Mutations at the interface of an antibody Fv with a DUF2750 domain-containing protein

The target is a DUF2750 domain-containing protein from Alphaproteobacteria: MSIAAAHYEIFYKEIAESGVVWTIRDDAGFPTSTNQSNEAAMPFWSSETRARLTIETVASYRDFTPHQLTLEVFRDRWLVGLEKDALRVGINWSGERATGFDVAPVDVRRRLASGS

The starting binder is an antibody Fv: VH: EVQLLESGGGLVQPGGSLRLSCAASGFKFRGRSLSWVRQAPGKGLEWVSSIKGSGGKIYYADSVKGRFTISRDNSKNTLYLQMNSLRAEDTAVYYCARDGDPYIDEDDDEEVWGQGTTVTVSS VL: QAVLTQPASLSASPGASASLTCTLRSGISVGGYFIYWYQQKPGSPPQYLLRYMSPSNKQQGSGVPSRFSGSKDASANAGILLISGLQSEDEADYYCMIWHRGKEVFGGGTKLTVL

The predicted pose of the binder on its target:
């Protein structure tokens, strides 16, 4: 199991336990990252600690701050909005290059429904 | 009070160019998703282009791709549509809209439309 | 194939109800989309009425009367705008819209006549 796969699996466990999801923002809004296939994703973390570590580690995120969502707001508003905007969900990105799994919002919703 | 005011419409010959502006007030402009939608005389609504607030991604309708360019100037709270290589079928009222934005916790997640500006492409 | 299909016209009596449909093409499931609804009167810009995903995930536009409501008919793969207690001022064009792959897609509109 890769580090990315481990971070992906623990995301769901941690948000179920805490009832919250984290992202990051600045004055302009929430960041996205586009891969070489022109697929964009918005990042989310299962804890404040993970989000802060990413802010501290990834140079382009240095001026961002953590932003908390309840799990309900994430599931019912944000996942629908990401689908509307053709954005994938970046799950627990880590390291200096902010690597990790990017998944379709519908797959995140399906996973959340099976665990609740 | 949220307001969107379009300007820059007019009469232009085929092949010509126009630049539409949409002046925004009454809300935090930076970070909001914005769209242009047009309506030809006697016809329905046709989406033209959007610029997303988060990530700034830009989308175009196939009918205008390569000819129209959407842009924004956050310092002037203004959305633009540069229209080049205009054709008779581009004749329409052009509306500016602030899209709903699920990423904002503000009470202000409702769509708002401007009054429109008329573009006529005629030889 | 058009992504969204609306009937071109619909007539109903004052005080009755009108059910306006917005059908998604095969391959696109209505259950996955907010269905947005707009009203447009002659000479005026479109006005946002409401959006509907599910009973717990919907929004009524500011100042839009509660007699306007959204729903879905999954078997018909359609969004529904219900207007109850029809009044003469409800005579207008009605558009549906979805955000599909980052783009807005409008239906062709339904002209509602109140007779």

Residues are numbered sequentially along each chain, not by an antibody scheme. All structures and outcomes here come from prediction rather than measurement.

The site comprises a target helix from D76 to D85 and neighboring loop and strand residues, including D27, A28, F30 and M42. In the starting design, heavy-chain Y103 lies among target F30, M42, W78, G81 and L82 and hydrogen-bonds to target D85. Around it, heavy-chain K28, K52 and D109 form salt bridges with target D27, D85 and R77, respectively. Each candidate is made from and compared with the best design so far, called the working design.

Candidate 1 grafts heavy-chain R30W and light-chain Y36N onto the starting design and is predicted to loosen its grip on the target. Beforehand, the CDR-H1 arginine rests against target A28, and the CDR-L1 tyrosine grazes target K84. The mutant cannot be placed reliably, so contacts do not reveal which change is responsible. Neither is kept.

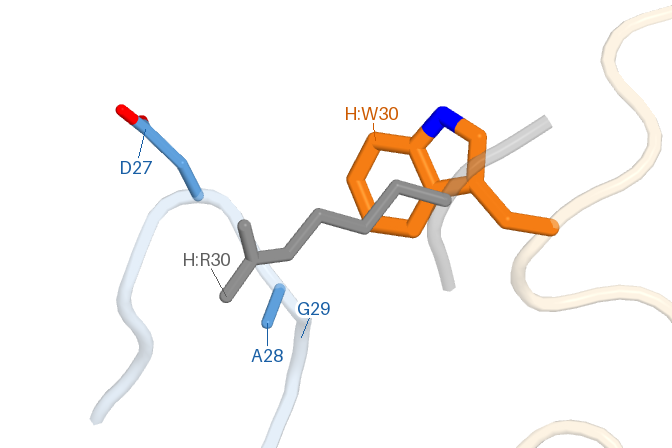
Heavy-chain R30W is shown near target D27, A28 and G29, with the old side chain in gray, the new one in orange and target residues in blue. Throughout, dashed lines are the polar contacts of just the one model drawn; the text goes by what most predictions agree on, which may be fewer bonds.

Candidate 2, the light-chain G32D variant, is set against the working design, and its predicted binding is superior. The CDR-L1 glycine has no stable contact, whereas the aspartate forms salt bridges with target R109 and R110 and a backbone hydrogen bond to R109. Light-chain N57 also settles against target D76. Pairing an acid with basic residues beyond the main site plausibly explains the gain, and the mutation is carried forward.

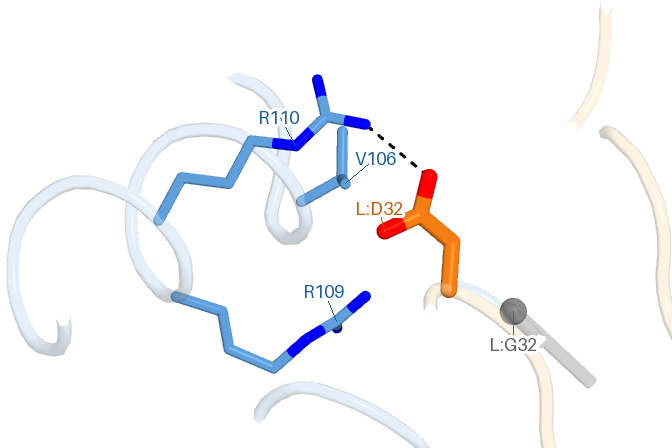
Light-chain G32D is shown with target V106, R109 and R110.

In candidate 3, heavy-chain G100S and light-chain M53I, W99E and H100Q together enhance predicted affinity. In CDR-L3, the glutamate preserves the tryptophan's packing against target K84 and adds a salt bridge to it, although it lies near the like-charged target D85. The adjacent glutamine brushes target K84, where the histidine had no lasting contact. The heavy-chain serine gives up the glycine's backbone hydrogen bond to that lysine, and the CDR-L2 isoleucine touches target V80 more lightly than the methionine. Elsewhere, heavy-chain S54 gains a hydrogen bond to the target F30 backbone, while light-chain D32 loses its bridge to target R110. The new charge pair may contribute, but no mutation is tested alone. All four are kept.

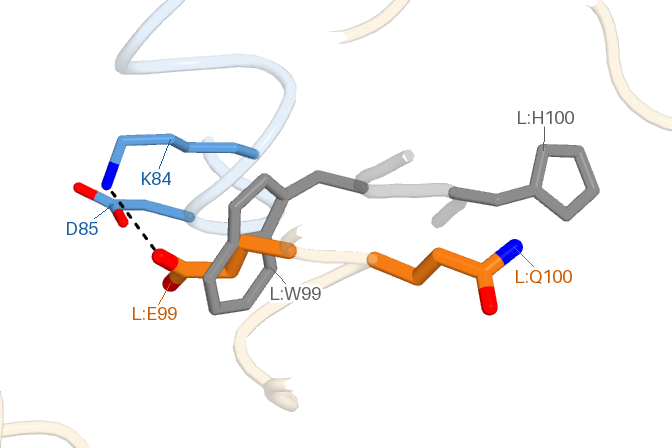
Light-chain W99E and H100Q are shown with target K84 and D85.

Candidate 4 introduces heavy-chain D99E and leaves the modelled grip essentially unchanged. Neither acid makes a persistent target contact from this CDR-H3 position, which probably explains why the added length matters little here. The working design retains aspartate.

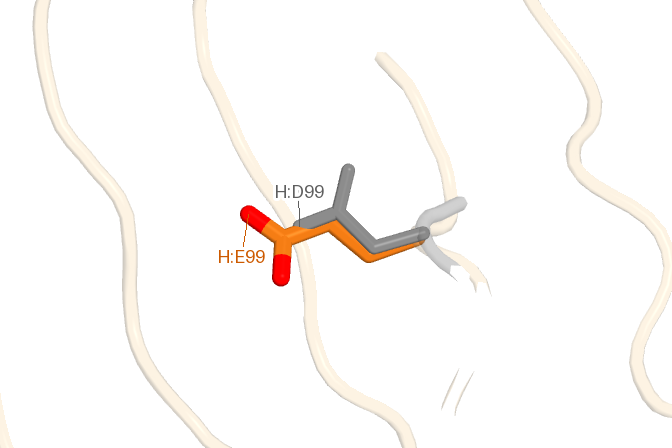
Heavy-chain D99E is shown, with no target residue close enough to be drawn.

Candidate 5 carries heavy-chain S54G and Y103L, and its computed binding is far inferior to that of the working design. The CDR-H2 serine normally packs against target F30 and hydrogen-bonds to its backbone. The CDR-H3 tyrosine contacts hydrophobic target F30, M42, W78 and L82 while hydrogen-bonding to target G81 and D85. No dependable binding geometry emerges for the mutant. Losing the ring and both hydroxyls is a likely cause, though the two effects cannot be separated. Both mutations are discarded.

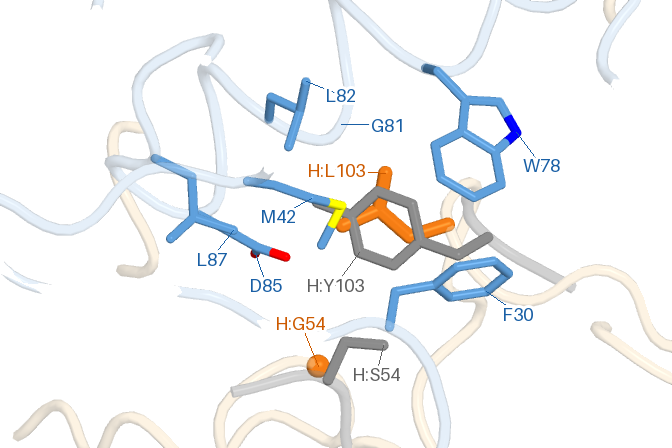
Heavy-chain Y103L and S54G are shown with target F30, M42, W78, G81, L82, D85 and L87.

In candidate 6, heavy-chain K57N and E106P raise predicted affinity. The CDR-H2 lysine has no regular partner, while the asparagine lightly touches target T32, A40 and L87. In CDR-H3, proline packs against target R77, as the glutamate does. These small contact changes do not explain the gain, although proline may stiffen the loop. Both mutations enter the working design.

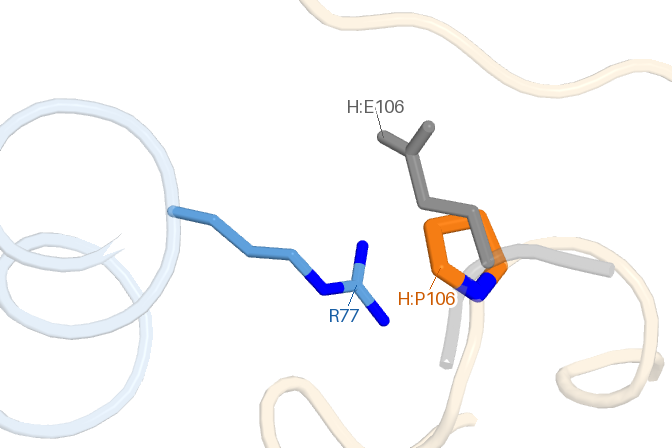
Heavy-chain E106P is shown with target R77.

Candidate 7 adds heavy-chain R30K, Y103N and P106V with light-chain Y36H, which greatly loosens the predicted grip. In the working design, heavy-chain R30 lies against target D27 and A28, heavy-chain P106 meets target R77, and light-chain Y36 skims target K84. The mutant's position on the target is unresolved. Asparagine is probably too short and polar to cover the hydrophobic patch beneath heavy-chain Y103, but the other mutations may share the blame. None is kept.

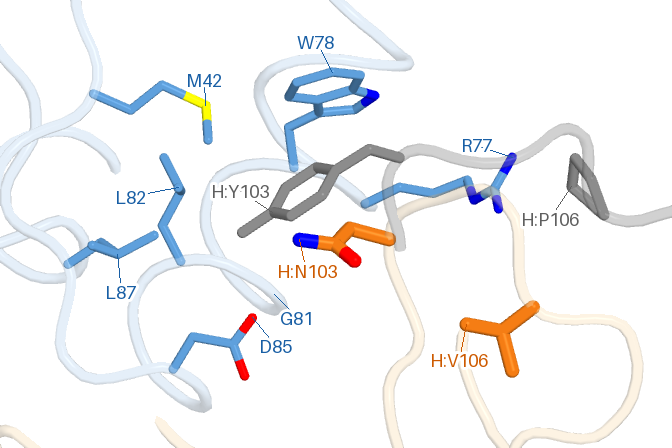
Heavy-chain Y103N and P106V are shown with target M42, R77, W78, G81, L82, D85 and L87.

Candidate 8, the heavy-chain S54T variant, is predicted to bind less well than the working design. Threonine packs against target M42 in place of the serine's packing and hydrogen bond with target F30. The backbone hydrogen bond between heavy-chain G55 and target F30 also disappears, as does the salt bridge from heavy-chain K28 to target D27. The extra methyl group appears to disturb a close fit between the two loops, and serine stays.

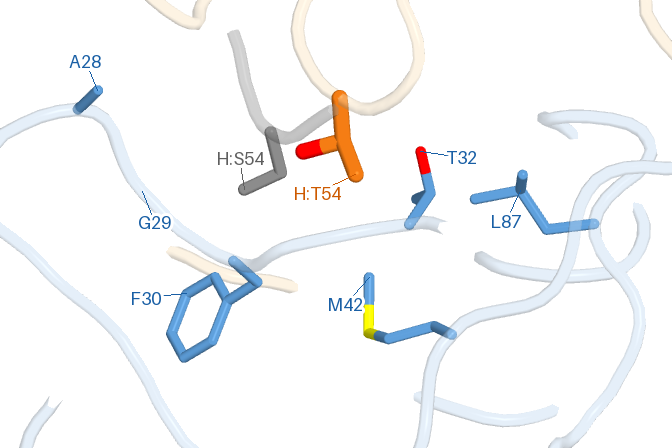
Heavy-chain S54T is shown with target A28, G29, F30, T32, M42 and L87.

In candidate 9, the heavy-chain G55T substitution reduces predicted affinity. Threonine gains packing against target T32 but loses the glycine's backbone hydrogen bond with target F30. Heavy-chain S54 loses its own bond to that residue, and heavy-chain K28 its bridge to target D27. A side chain here may hinder the backbone shape or close approach that glycine allows. The mutation is dropped.

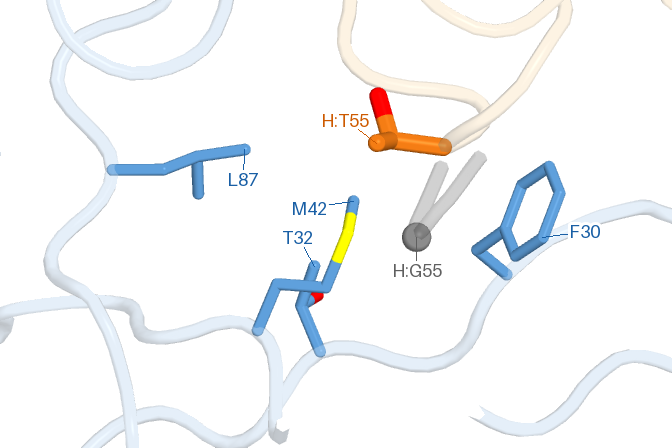
Heavy-chain G55T is shown with target F30, T32, M42 and L87.

Candidate 10 grafts light-chain F34S and E104Q onto the working design and improves its modelled grip. The CDR-L1 serine gives up the phenylalanine's packing against target V80, and neither glutamate nor glutamine at the CDR-L3 position contacts the target consistently. The contacts therefore do not account for the improvement. Both mutations are carried forward.

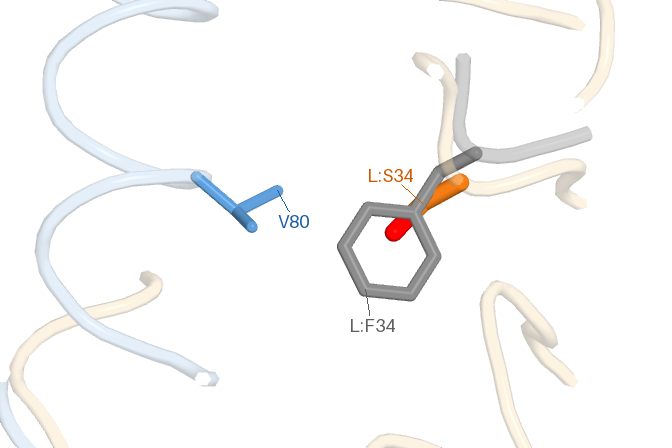
Light-chain F34S is shown with target V80.

Candidate 11 combines heavy-chain R30S, G31D and K52I with light-chain N57S, and its predicted binding is far inferior. The heavy chain loses the salt bridge from R30 to target D27 and that from K52 to target D85, although the isoleucine still packs there. The new aspartate lacks even the glycine's faint contact with target A28. The light-chain serine forfeits the asparagine's hydrogen bond to the target D76 backbone. Removing positive charge and adding an acid probably suits this acidic part of the site poorly, though no single effect is isolated. All four are rejected.

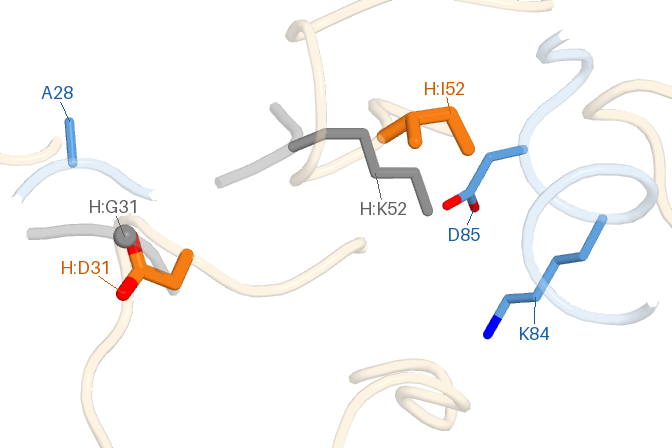
Heavy-chain K52I and G31D are shown with target A28, K84 and D85.

In candidate 12, the heavy-chain S54L substitution sharply reduces computed affinity. Leucine still packs against target F30 but has no hydroxyl to bond with its backbone. The bond from heavy-chain G55 to target F30 and the bridge from heavy-chain K28 to target D27 are again lost. Together with the milder penalty for threonine, this suggests that the position needs a small hydrogen-bonding side chain. Serine is retained.

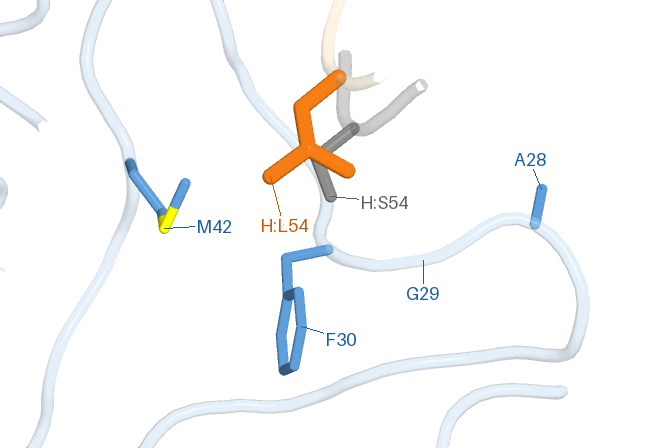
Heavy-chain S54L is shown with target A28, G29, F30 and M42.

Candidate 13 introduces heavy-chain D99E and light-chain R101S and is expected to grip the target far more loosely. The CDR-L3 arginine forms a salt bridge with target E83, shares a backbone hydrogen bond with target K84 and packs against target A86; serine only brushes these residues. The heavy-chain glutamate now pairs with target K84, but heavy-chain S54 loses its hold on target F30. Because heavy-chain D99E alone is about neutral, losing the arginine is the likelier cause, although the mutations may interact. Neither is kept.

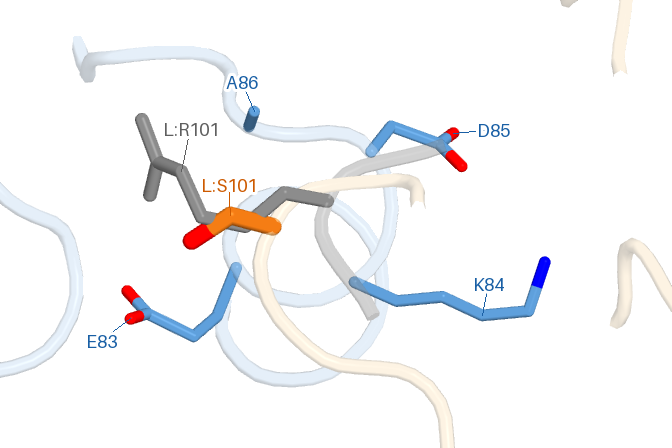
Light-chain R101S is shown with target E83, K84, D85 and A86.

Candidate 14, with heavy-chain G55D and D99I and light-chain I53Y and R101S, is set against the working design, and its modelled binding is inferior. In the heavy chain, aspartate trades the glycine's backbone bond with target F30 for packing against target T32, as threonine does, and position 99 stays out of contact. In the light chain, tyrosine preserves packing against target V80, while serine again loses the arginine's polar contacts. The changes at heavy-chain 55 and light-chain 101 seem the most probable causes. The working design stands.

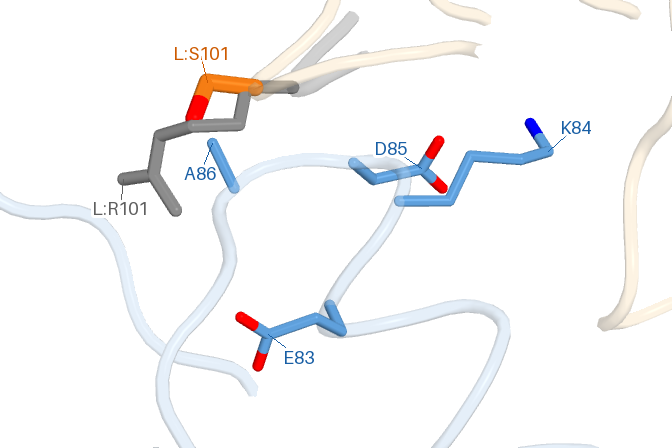
Light-chain R101S is drawn beside target E83, K84, D85 and A86.

In candidate 15, heavy-chain G55T and light-chain R101S lower predicted affinity. The backbone bonds to target F30 and K84 and the salt bridge to target E83 give way to glancing contacts. A new hydrogen bond from light-chain Y36 to target K84 apparently does not compensate, and both mutations are discarded. The contacts leave unclear why the penalty is smaller than in candidate 13.

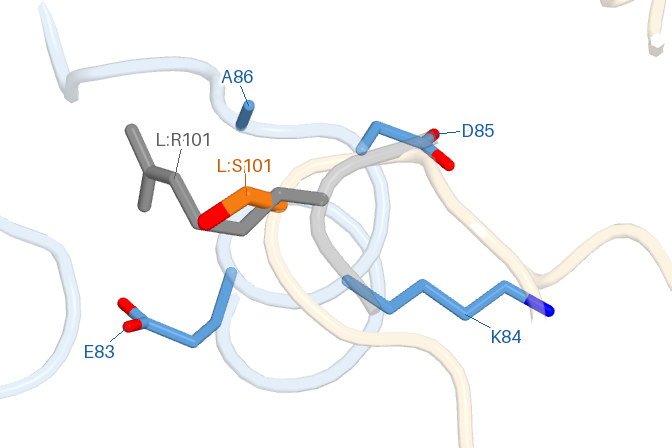
Light-chain R101S appears with target E83, K84, D85 and A86.

Candidate 16 grafts heavy-chain P102R onto the working design and greatly weakens its predicted grip. The CDR-H3 proline sits against G81 and K84 on the target helix, and the mutant yields no trustworthy arrangement of the complex. A long, positive side chain may fit poorly so close to the helix and its lysine, or may unsettle the adjacent heavy-chain Y103. Proline is kept.

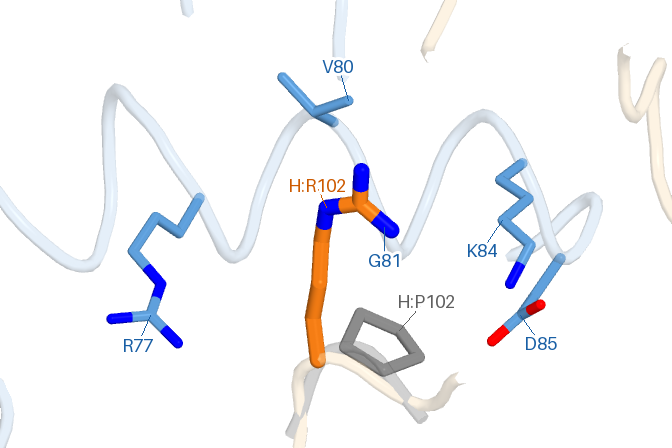
Heavy-chain P102R is shown with target R77, V80, G81, K84 and D85.

The best design overall is candidate 10, which carries heavy-chain K57N, G100S and E106P and light-chain G32D, F34S, M53I, W99E, H100Q and E104Q. It is predicted to bind far better than the starting design, and its interface is modelled with moderate confidence.

Its sequence is: VH: EVQLLESGGGLVQPGGSLRLSCAASGFKFRGRSLSWVRQAPGKGLEWVSSIKGSGGNIYYADSVKGRFTISRDNSKNTLYLQMNSLRAEDTAVYYCARDSDPYIDPDDDEEVWGQGTTVTVSS VL: QAVLTQPASLSASPGASASLTCTLRSGISVGDYSIYWYQQKPGSPPQYLLRYISPSNKQQGSGVPSRFSGSKDASANAGILLISGLQSEDEADYYCMIEQRGKQVFGGGTKLTVL

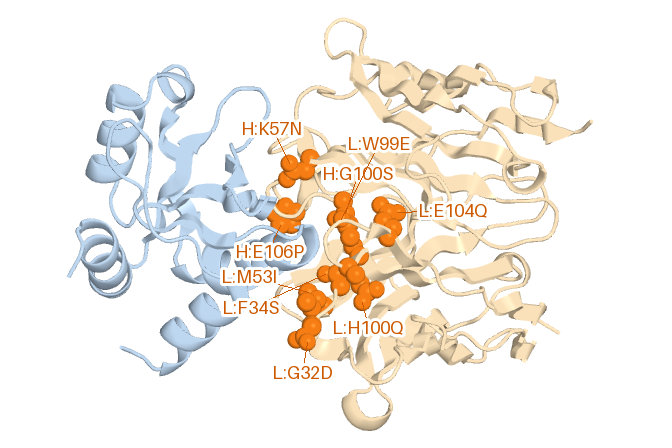
The whole final complex is shown with the target in pale blue, the binder in pale orange and the side chains that differ from the start as orange spheres.

The predictions favor a binder centered on heavy-chain Y103, whose ring covers the hydrophobic patch at target F30, M42, W78 and L82 and which hydrogen-bonds to target D85, although this tyrosine is only ever replaced alongside other residues. They favor proline at heavy-chain 102 against the helix, and serine and glycine at heavy-chain 54 and 55 to hold the target F30 backbone. Around this core they favor complementary charges: basic heavy-chain 28 and 30 for target D27, basic heavy-chain 52 for target D85, arginine at light-chain 101 for target E83, and an acid at light-chain 99 for target K84. Support for these pairs comes from contacts and combined mutations. An acid at light-chain 32 helps on its own, though its salt bridges are not among the final contacts. The changes to avoid are added bulk at heavy-chain 54 or 55, arginine at heavy-chain 102, and combinations that remove the central tyrosine or the basic residues facing the target's acids.